Interviewer: A phenylalanine on a target loop marks this site, beside a stretch of beta strands. The target is a DUF3558 domain-containing protein from Amycolatopsis.

Its sequence is: MRLSYSHRAILVTVIAAGVLGGCSDTQAGTPRATGISATTPPSSSSSPPDVFNGMNACDVLNQLLASQSFEPGKNISQRNECVASKIRYGSASIALDPAQGLAEFRKTDPNASELTINGRPALEAVESFGGCAIALEVSSTARAVAGIALEDPRNDSCPDSRRLAEKLEPLLPKVQ

The starting design, a 69-residue minibinder, is: VEELVREVEESLEEQGVEAETEAEEKEGYVTIYVSSNKEGVEFPALHNRYPMTVYFSADGNFQVLRIKV

The two are predicted to dock like this:
Amino acid sequence: MRLSYSHRAILVTVIAAGVLGGCSDTQAGTPRATGISATTPPSSSSSPPDVFNGMNACDVLNQLLASQSFEPGKNISQRNECVASKIRYGSASIALDPAQGLAEFRKTDPNASELTINGRPALEAVESFGGCAIALEVSSTARAVAGIALEDPRNDSCPDSRRLAEKLEPLLPKVQ
Amino acid sequence: VEELVREVEESLEEQGVEAETEAEEKEGYVTIYVSSNKEGVEFPALHNRYPMTVYFSADGNFQVLRIKV
């Protein structure tokens, strides 16, 4: 049972919040909107800030792709990442990884080449699916990955990926 | 839309891939988003049955399937 639906019924009928005129015991001593308070998000959302400190991958990607006819960027994962597509061209993406640096990237892509983007250390890897990933160092344990996957995988996407990385790099924290 | 999502999810399970999916239907096509623990996941059975285009993230863990219906 590893399959899960992304669709959830909107079961929240918060209308009950309006009934609390202390006119009756709905249950033994109705603590007014106490049940409503149970909808308060858990405190776990207060985890320590990561190196990206509230930087959102889709906000950044949409900014970098403005006026280029890409569809709005989309993320469905818990990772700080985003993909935007453009019909008949391909896709552009950014992933802001606060827990894995360039060393981890090289383990995943052992054929990655070293380079610099605006003087920042980086790795470039050509992917079998036709994309080109540029991993930019943020710290020994954090990276930003940017790149282009062209609709036609026979075309070289690395020039476009480097241009995207050059635009992203100034928005990143200084190398820690 | 539900049929296509089921086929994608069954294929992911057969390949042993952990993934999240989300689908949108727009006039003329269905878009399925897949965020997976593996790079470059393919869906050859769907590709054989439907005109579709695939857009990958740079690391290949996130993809957008655009399927013409």

How do they meet?

Designer: All structures and outcomes here are computed predictions, and none is an experimental measurement. The binder's third strand makes a backbone hydrogen bond to target Ser91 and rests against that phenylalanine, Phe129. Its other strands gather around target Ile76. Each trial alters the best design so far, the incumbent, and is compared with it.

Interviewer: What does Glu24Asp + Ser35Asn + Thr53Ser do?

Designer: Predicted binding is greatly reduced. In the incumbent, binder Ser35 touches target Ile76 and hydrogen-bonds to Arg79, binder Thr53 meets target Glu151, and binder Glu24 has no steady partner. The variant cannot be placed reliably, so the cause stays open.

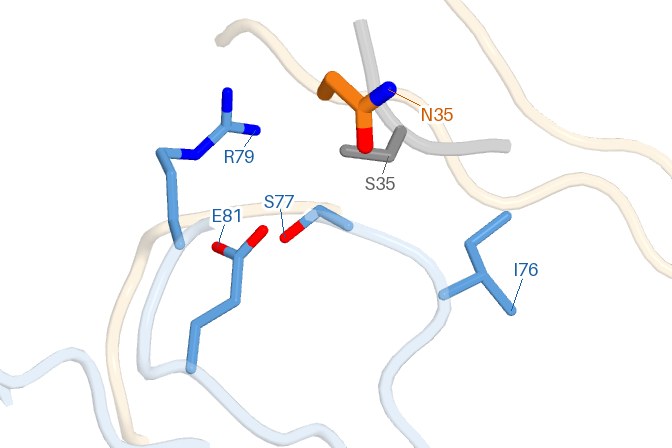
Ser35Asn overlaid on the earlier pose near target Ile76 and Arg79, with the old side chain gray, the new one orange and target residues blue. These views use one predicted model apiece and draw its polar contacts as dashes; the text counts only contacts that most of the models share.

Interviewer: And Phe56His + Asn61Leu + Phe62Leu?

Designer: The modelled interface improves, making this the incumbent. Binder His56 keeps the contact with target Phe129. Where the binder's loop residue Asn61 only grazed target Arg79, leucine lies against it and adds a backbone hydrogen bond. On the fourth strand, Leu62 trades target Asn75 and Ile76 for Glu81 and Cys82, keeping Val83. No substitution can be credited alone.

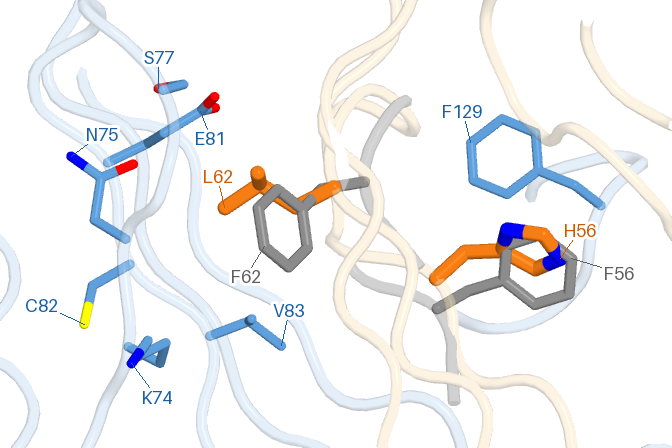
Phe62Leu and Phe56His, with target Glu81, Cys82, Val83 and Phe129.

Interviewer: How about Glu22Trp + His56Ile + Leu62Glu?

Designer: It is predicted to bind more weakly, in a different pose. On the binder's first strand, tryptophan forfeits Glu22's salt bridge to target Lys74 and its contact with Ile76. Binder Ile56 still meets target Phe129, but binder Glu62 sits by target Ile76 and Ser77. An acid may be unwelcome in leucine's place beside target Glu81.

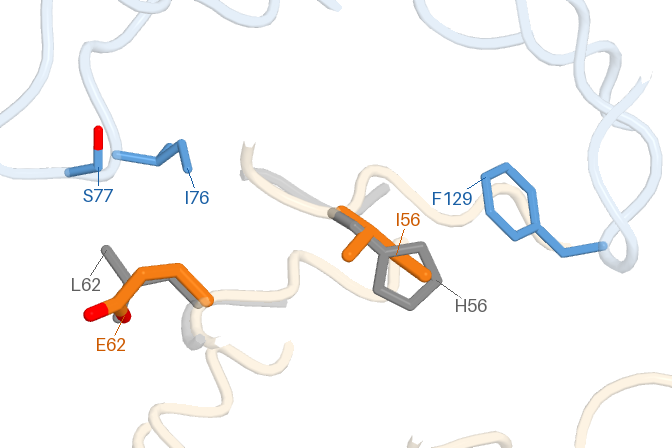
Leu62Glu and His56Ile near target Ile76, Ser77 and Phe129, with the old binder overlaid on the new pose.

Interviewer: What comes of Glu20Thr + Glu22Met + Arg66Ser?

Designer: The modelled interface deteriorates sharply. Binder position 20 skims target Ile76 either way. Methionine still touches target Lys74 and Ile76 but cannot form the salt bridge, while the short serine loses Arg66's hydrogen bond to target Ser85. Either polar loss could matter.

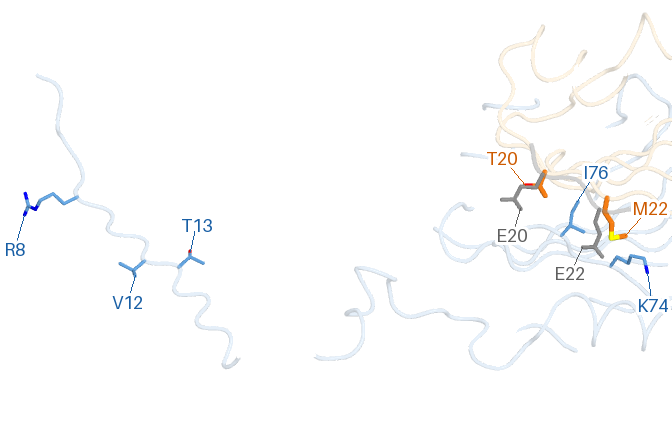
Glu22Met and Glu20Thr, with target Lys74 and Ile76.

Interviewer: What about Gln63Tyr alone?

Designer: Predicted binding is improved, and the tyrosine is carried forward. Neither residue at this fourth-strand position holds a target contact, so the effect is presumably indirect. Binder His56 gains a hydrogen bond to the backbone of target Phe129 and contact with Gly130, and binder Ser57 meets target Val83. Some contacts lapse, including a salt bridge from binder Glu24 to target Lys74.

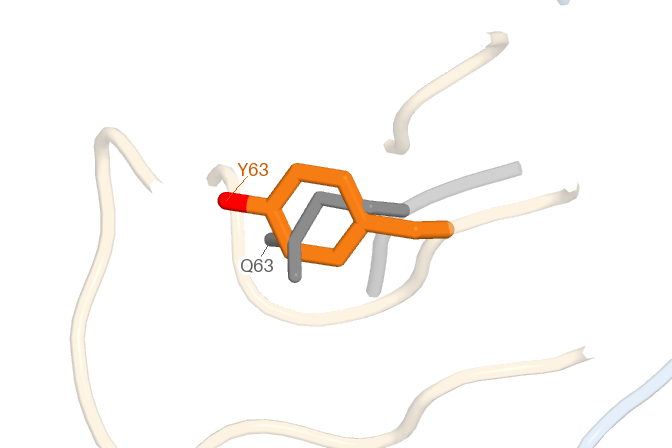
Gln63Tyr, with no target residue near enough to draw.

Interviewer: How does Glu20Asp + Leu61Ala + Val64Arg fare?

Designer: It is expected to hurt badly, and no dependable pose emerges. Alanine removes most of the side chain that lay against target Arg79. Arginine puts bulk and charge where binder Val64 brushed target Val83 and Ser85. Either might contribute, as might shortening binder Glu20 near target Ile76.

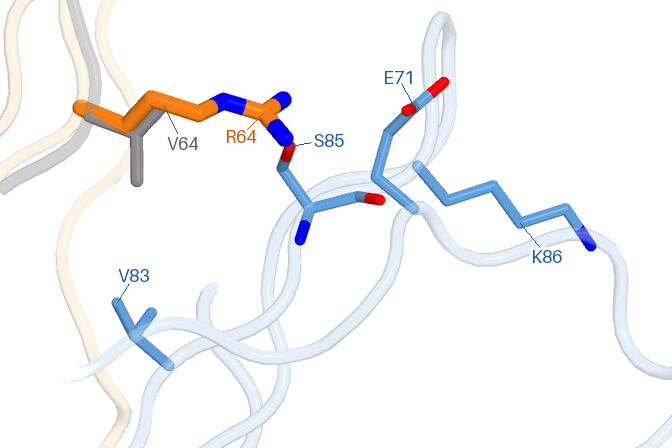
Val64Arg overlaid on the earlier pose, near target Val83 and Ser85.

Interviewer: And Glu20Ile + Ser35Trp + His56Phe?

Designer: Predicted binding is much reduced, with the binder's placement uncertain. Tryptophan may be too large for the serine's spot beside target Ile76, Ser77 and Arg79. The phenylalanine side chain also cannot hydrogen-bond to the backbone of target Phe129.

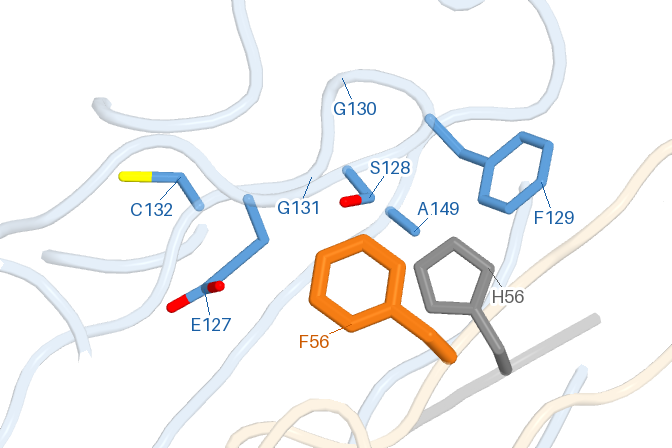
His56Phe, with target Phe129, Gly130 and Ala149.

Interviewer: What does His56Phe do by itself?

Designer: That variant is predicted to bind far more weakly. Phenylalanine keeps the backbone hydrogen bond to target Ser91 and touches Phe129 and Ala149, but loses the bond to Phe129's backbone and the Gly130 contact. Binder Leu61 also loses its hydrogen bond to target Arg79. With the substitution isolated, I infer that this target loop prefers a compact ring that can donate a hydrogen bond.

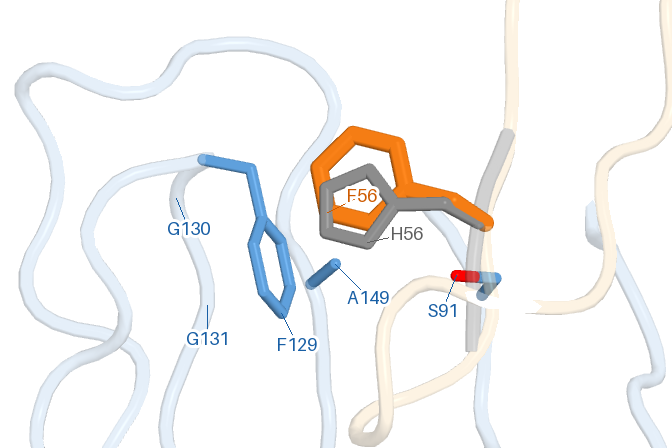
His56Phe, with target Ser91, Phe129, Gly130 and Ala149.

Interviewer: What happens with Tyr55Lys + His56Phe + Ala58Asn?

Designer: Predicted binding falls steeply, and there is no trustworthy pose. In the incumbent, binder Tyr55 covers target Ser85, Gly90 and Ser91 and hydrogen-bonds to Glu151, while binder Ala58 nestles against target Ala133 and Gly147. Both fits may suffer, but His56Phe is already costly alone.

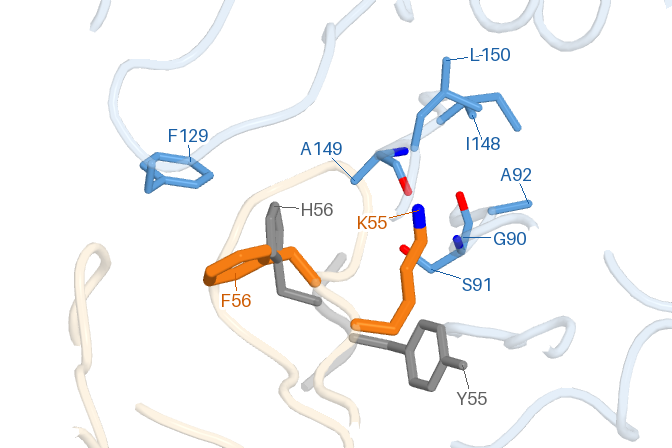
Tyr55Lys and His56Phe overlaid on the earlier pose, near target Gly90, Ser91 and Phe129.

Interviewer: And the trial of Glu20Ile + Thr21Phe + Gly60Met?

Designer: The modelled interface deteriorates greatly. Binder Ile20 now rests on target Ile76, which binder Phe21 only grazes, and the methionine reaches target Glu127 and Phe129. But the pose shifts, and binder His56 loses its bond to target Phe129 and its Gly130 contact. The new packing may come at the expense of better interactions.

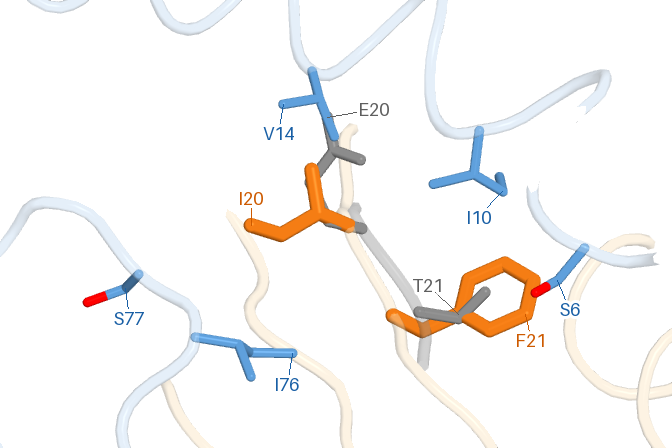
Glu20Ile and Thr21Phe near target Ser6 and Ile76, with the old binder overlaid on the new pose.

Interviewer: What about Ser35Tyr + Gly60Met + Leu62Ala?

Designer: It is expected to hurt considerably. Without a reliable pose, I can only suggest reasons: tyrosine may crowd target Ile76 and Ser77, methionine may restrict the binder's loop, and alanine may leave a gap over target Val83.

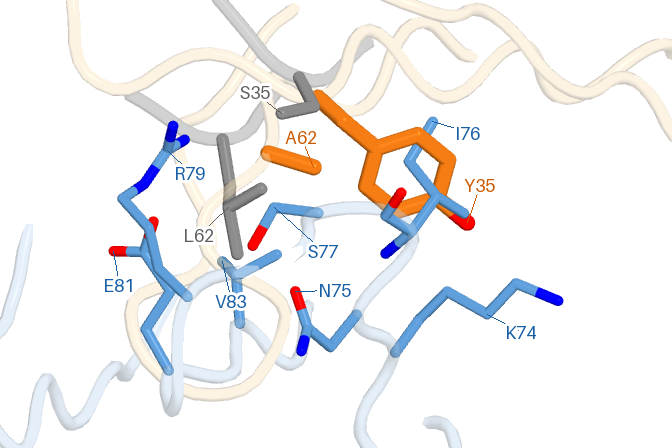
Leu62Ala and Ser35Tyr overlaid on the earlier pose, near target Ile76, Ser77 and Val83.

Interviewer: How does Tyr55Val + Ala58Asn + Leu65Ile compare?

Designer: It is predicted to bind much more weakly, and it docks differently. Valine touches target Val83 instead of the tyrosine's partners. Asparagine gives up alanine's backbone hydrogen bond to target Ser93, bonding to Glu81 and Asp97 instead, perhaps because it outgrows the space by Ala133 and Gly147. Binder position 65 has no lasting contact either way.

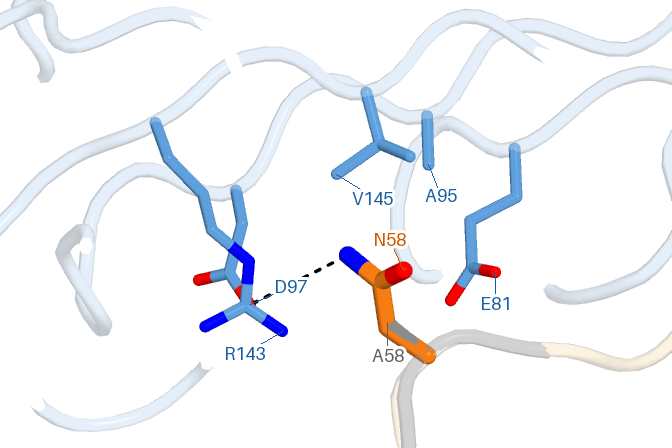
Ala58Asn near target Glu81, Ala95 and Asp97, with the old binder overlaid on the new pose.

Interviewer: And Tyr55Lys + His56Phe + Leu62Lys?

Designer: Predicted binding is greatly reduced, and the pose is unresolved. Besides losing the histidine, the binder puts flexible, charged side chains where tyrosine covered target Gly90 and leucine covered target Val83. Their separate costs are unknown.

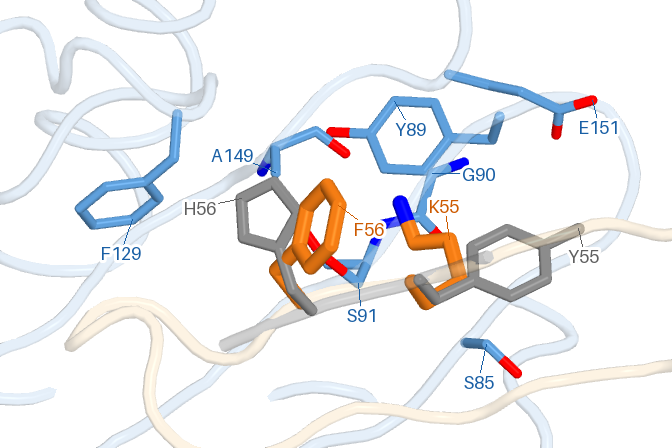
Tyr55Lys and His56Phe overlaid on the earlier pose, near target Ser85, Phe129 and Glu151.

Interviewer: What of His56Ile + Leu61Tyr + Leu62Trp?

Designer: This is expected to hurt severely, again with no credible placement. Isoleucine lacks histidine's polar ring, and the large aromatics may not fit where the leucines met target Arg79, Glu81, Cys82 and Val83.

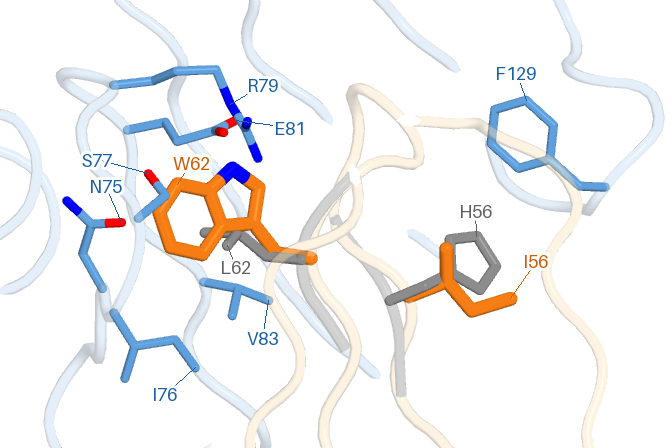
Leu62Trp and His56Ile overlaid on the earlier pose, near target Glu81, Val83 and Phe129.

Interviewer: What does Val1Met + Ser35Ala + Asp59Leu do?

Designer: It is predicted to bind more tightly and becomes the incumbent. The binder's loop residue Asp59 sat near target Glu81, acid beside acid, whereas leucine removes that charge and meets target Val145. Binder Ala35 keeps target Ile76 and Ser77 but drops the hydrogen bond to Arg79, and binder position 1 remains without a steady contact. Trading repulsion for hydrophobic packing is a plausible explanation, though no trial isolates it.

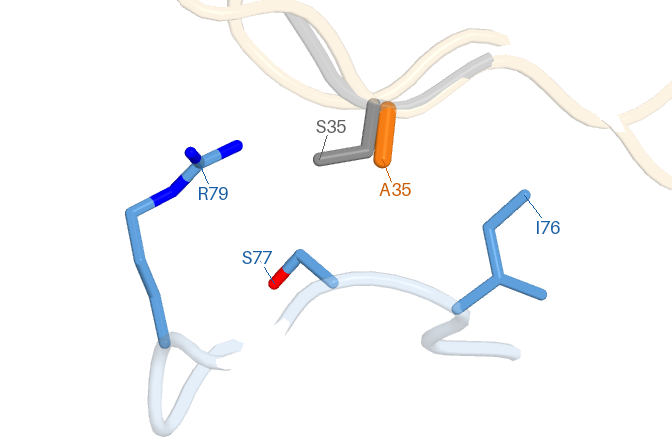
Ser35Ala, with target Ile76, Ser77 and Arg79.

Interviewer: And Glu2Phe?

Designer: Predicted binding is essentially unchanged, so the incumbent stays. Neither side chain at this position in the binder's helix engages the target consistently.

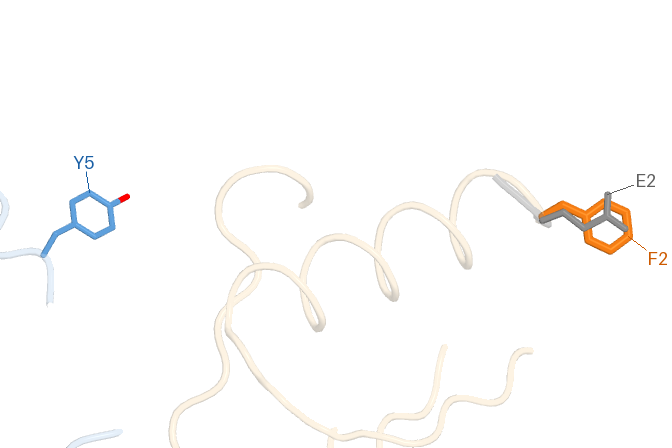
Glu2Phe, with target Tyr5.

Interviewer: How about Glu25Lys + Tyr55Asp + Ala58Lys?

Designer: The modelled interface deteriorates sharply, and the pose shifts. Aspartate hydrogen-bonds to target Ser91 but loses the tyrosine's broad packing. Binder Lys58 leaves alanine's niche for a salt bridge with target Asp109 and a backbone hydrogen bond to Glu127. Binder position 25 has no steady partner before or after. The new polar contacts apparently cannot replace the earlier fit.

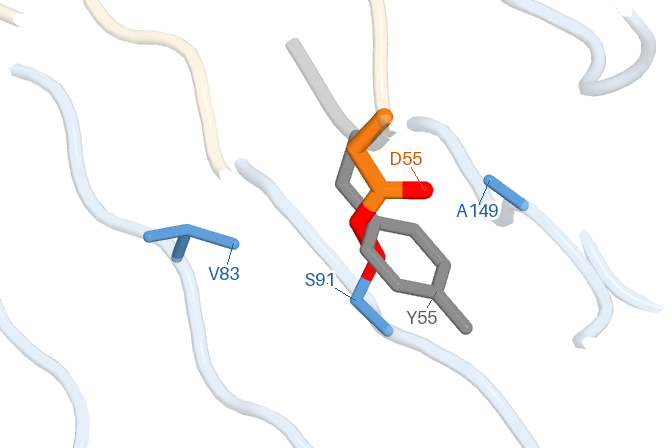
Tyr55Asp near target Val83, Ser91 and Ala149, with the old binder overlaid on the new pose.

Interviewer: Which design is best overall?

Designer: The one carrying Val1Met + Ser35Ala + Phe56His + Asp59Leu + Asn61Leu + Phe62Leu + Gln63Tyr, which is predicted to bind far more tightly than the start.

Its sequence is: MEELVREVEESLEEQGVEAETEAEEKEGYVTIYVASNKEGVEFPALHNRYPMTVYHSALGLLYVLRIKV

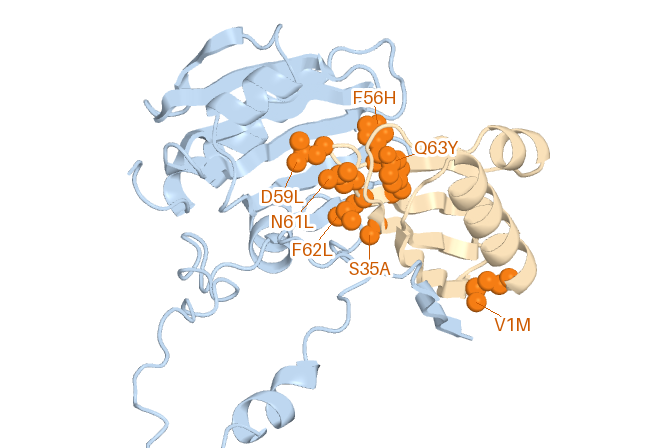
The final complex, with the target pale blue, the binder pale orange and side chains that differ from the start as orange spheres.

Interviewer: So what does this target want from a binder?

Designer: Most clearly, the predictions favor histidine at binder position 56, hydrogen-bonded to the backbone of target Phe129, and tyrosine at 63, which seems to act indirectly.

The other preferences are less certain because they come from combined substitutions. The favored binder lays Tyr55's ring across target Ser85, Gly90 and Ser91. It keeps position 58 small against target Ala133 and Gly147, and position 35 small against target Ile76 and Ser77. Its leucines at 59, 61 and 62 meet target Val145, Arg79 and Val83 respectively, while its Glu22 and Arg66 give target Lys74 and Ser85 polar partners.

The predictions argue against bulk at binder positions 35, 58 and 60, an acid near target Glu81, charge at binder positions 55 and 62, and a purely hydrophobic replacement for the binder's His56.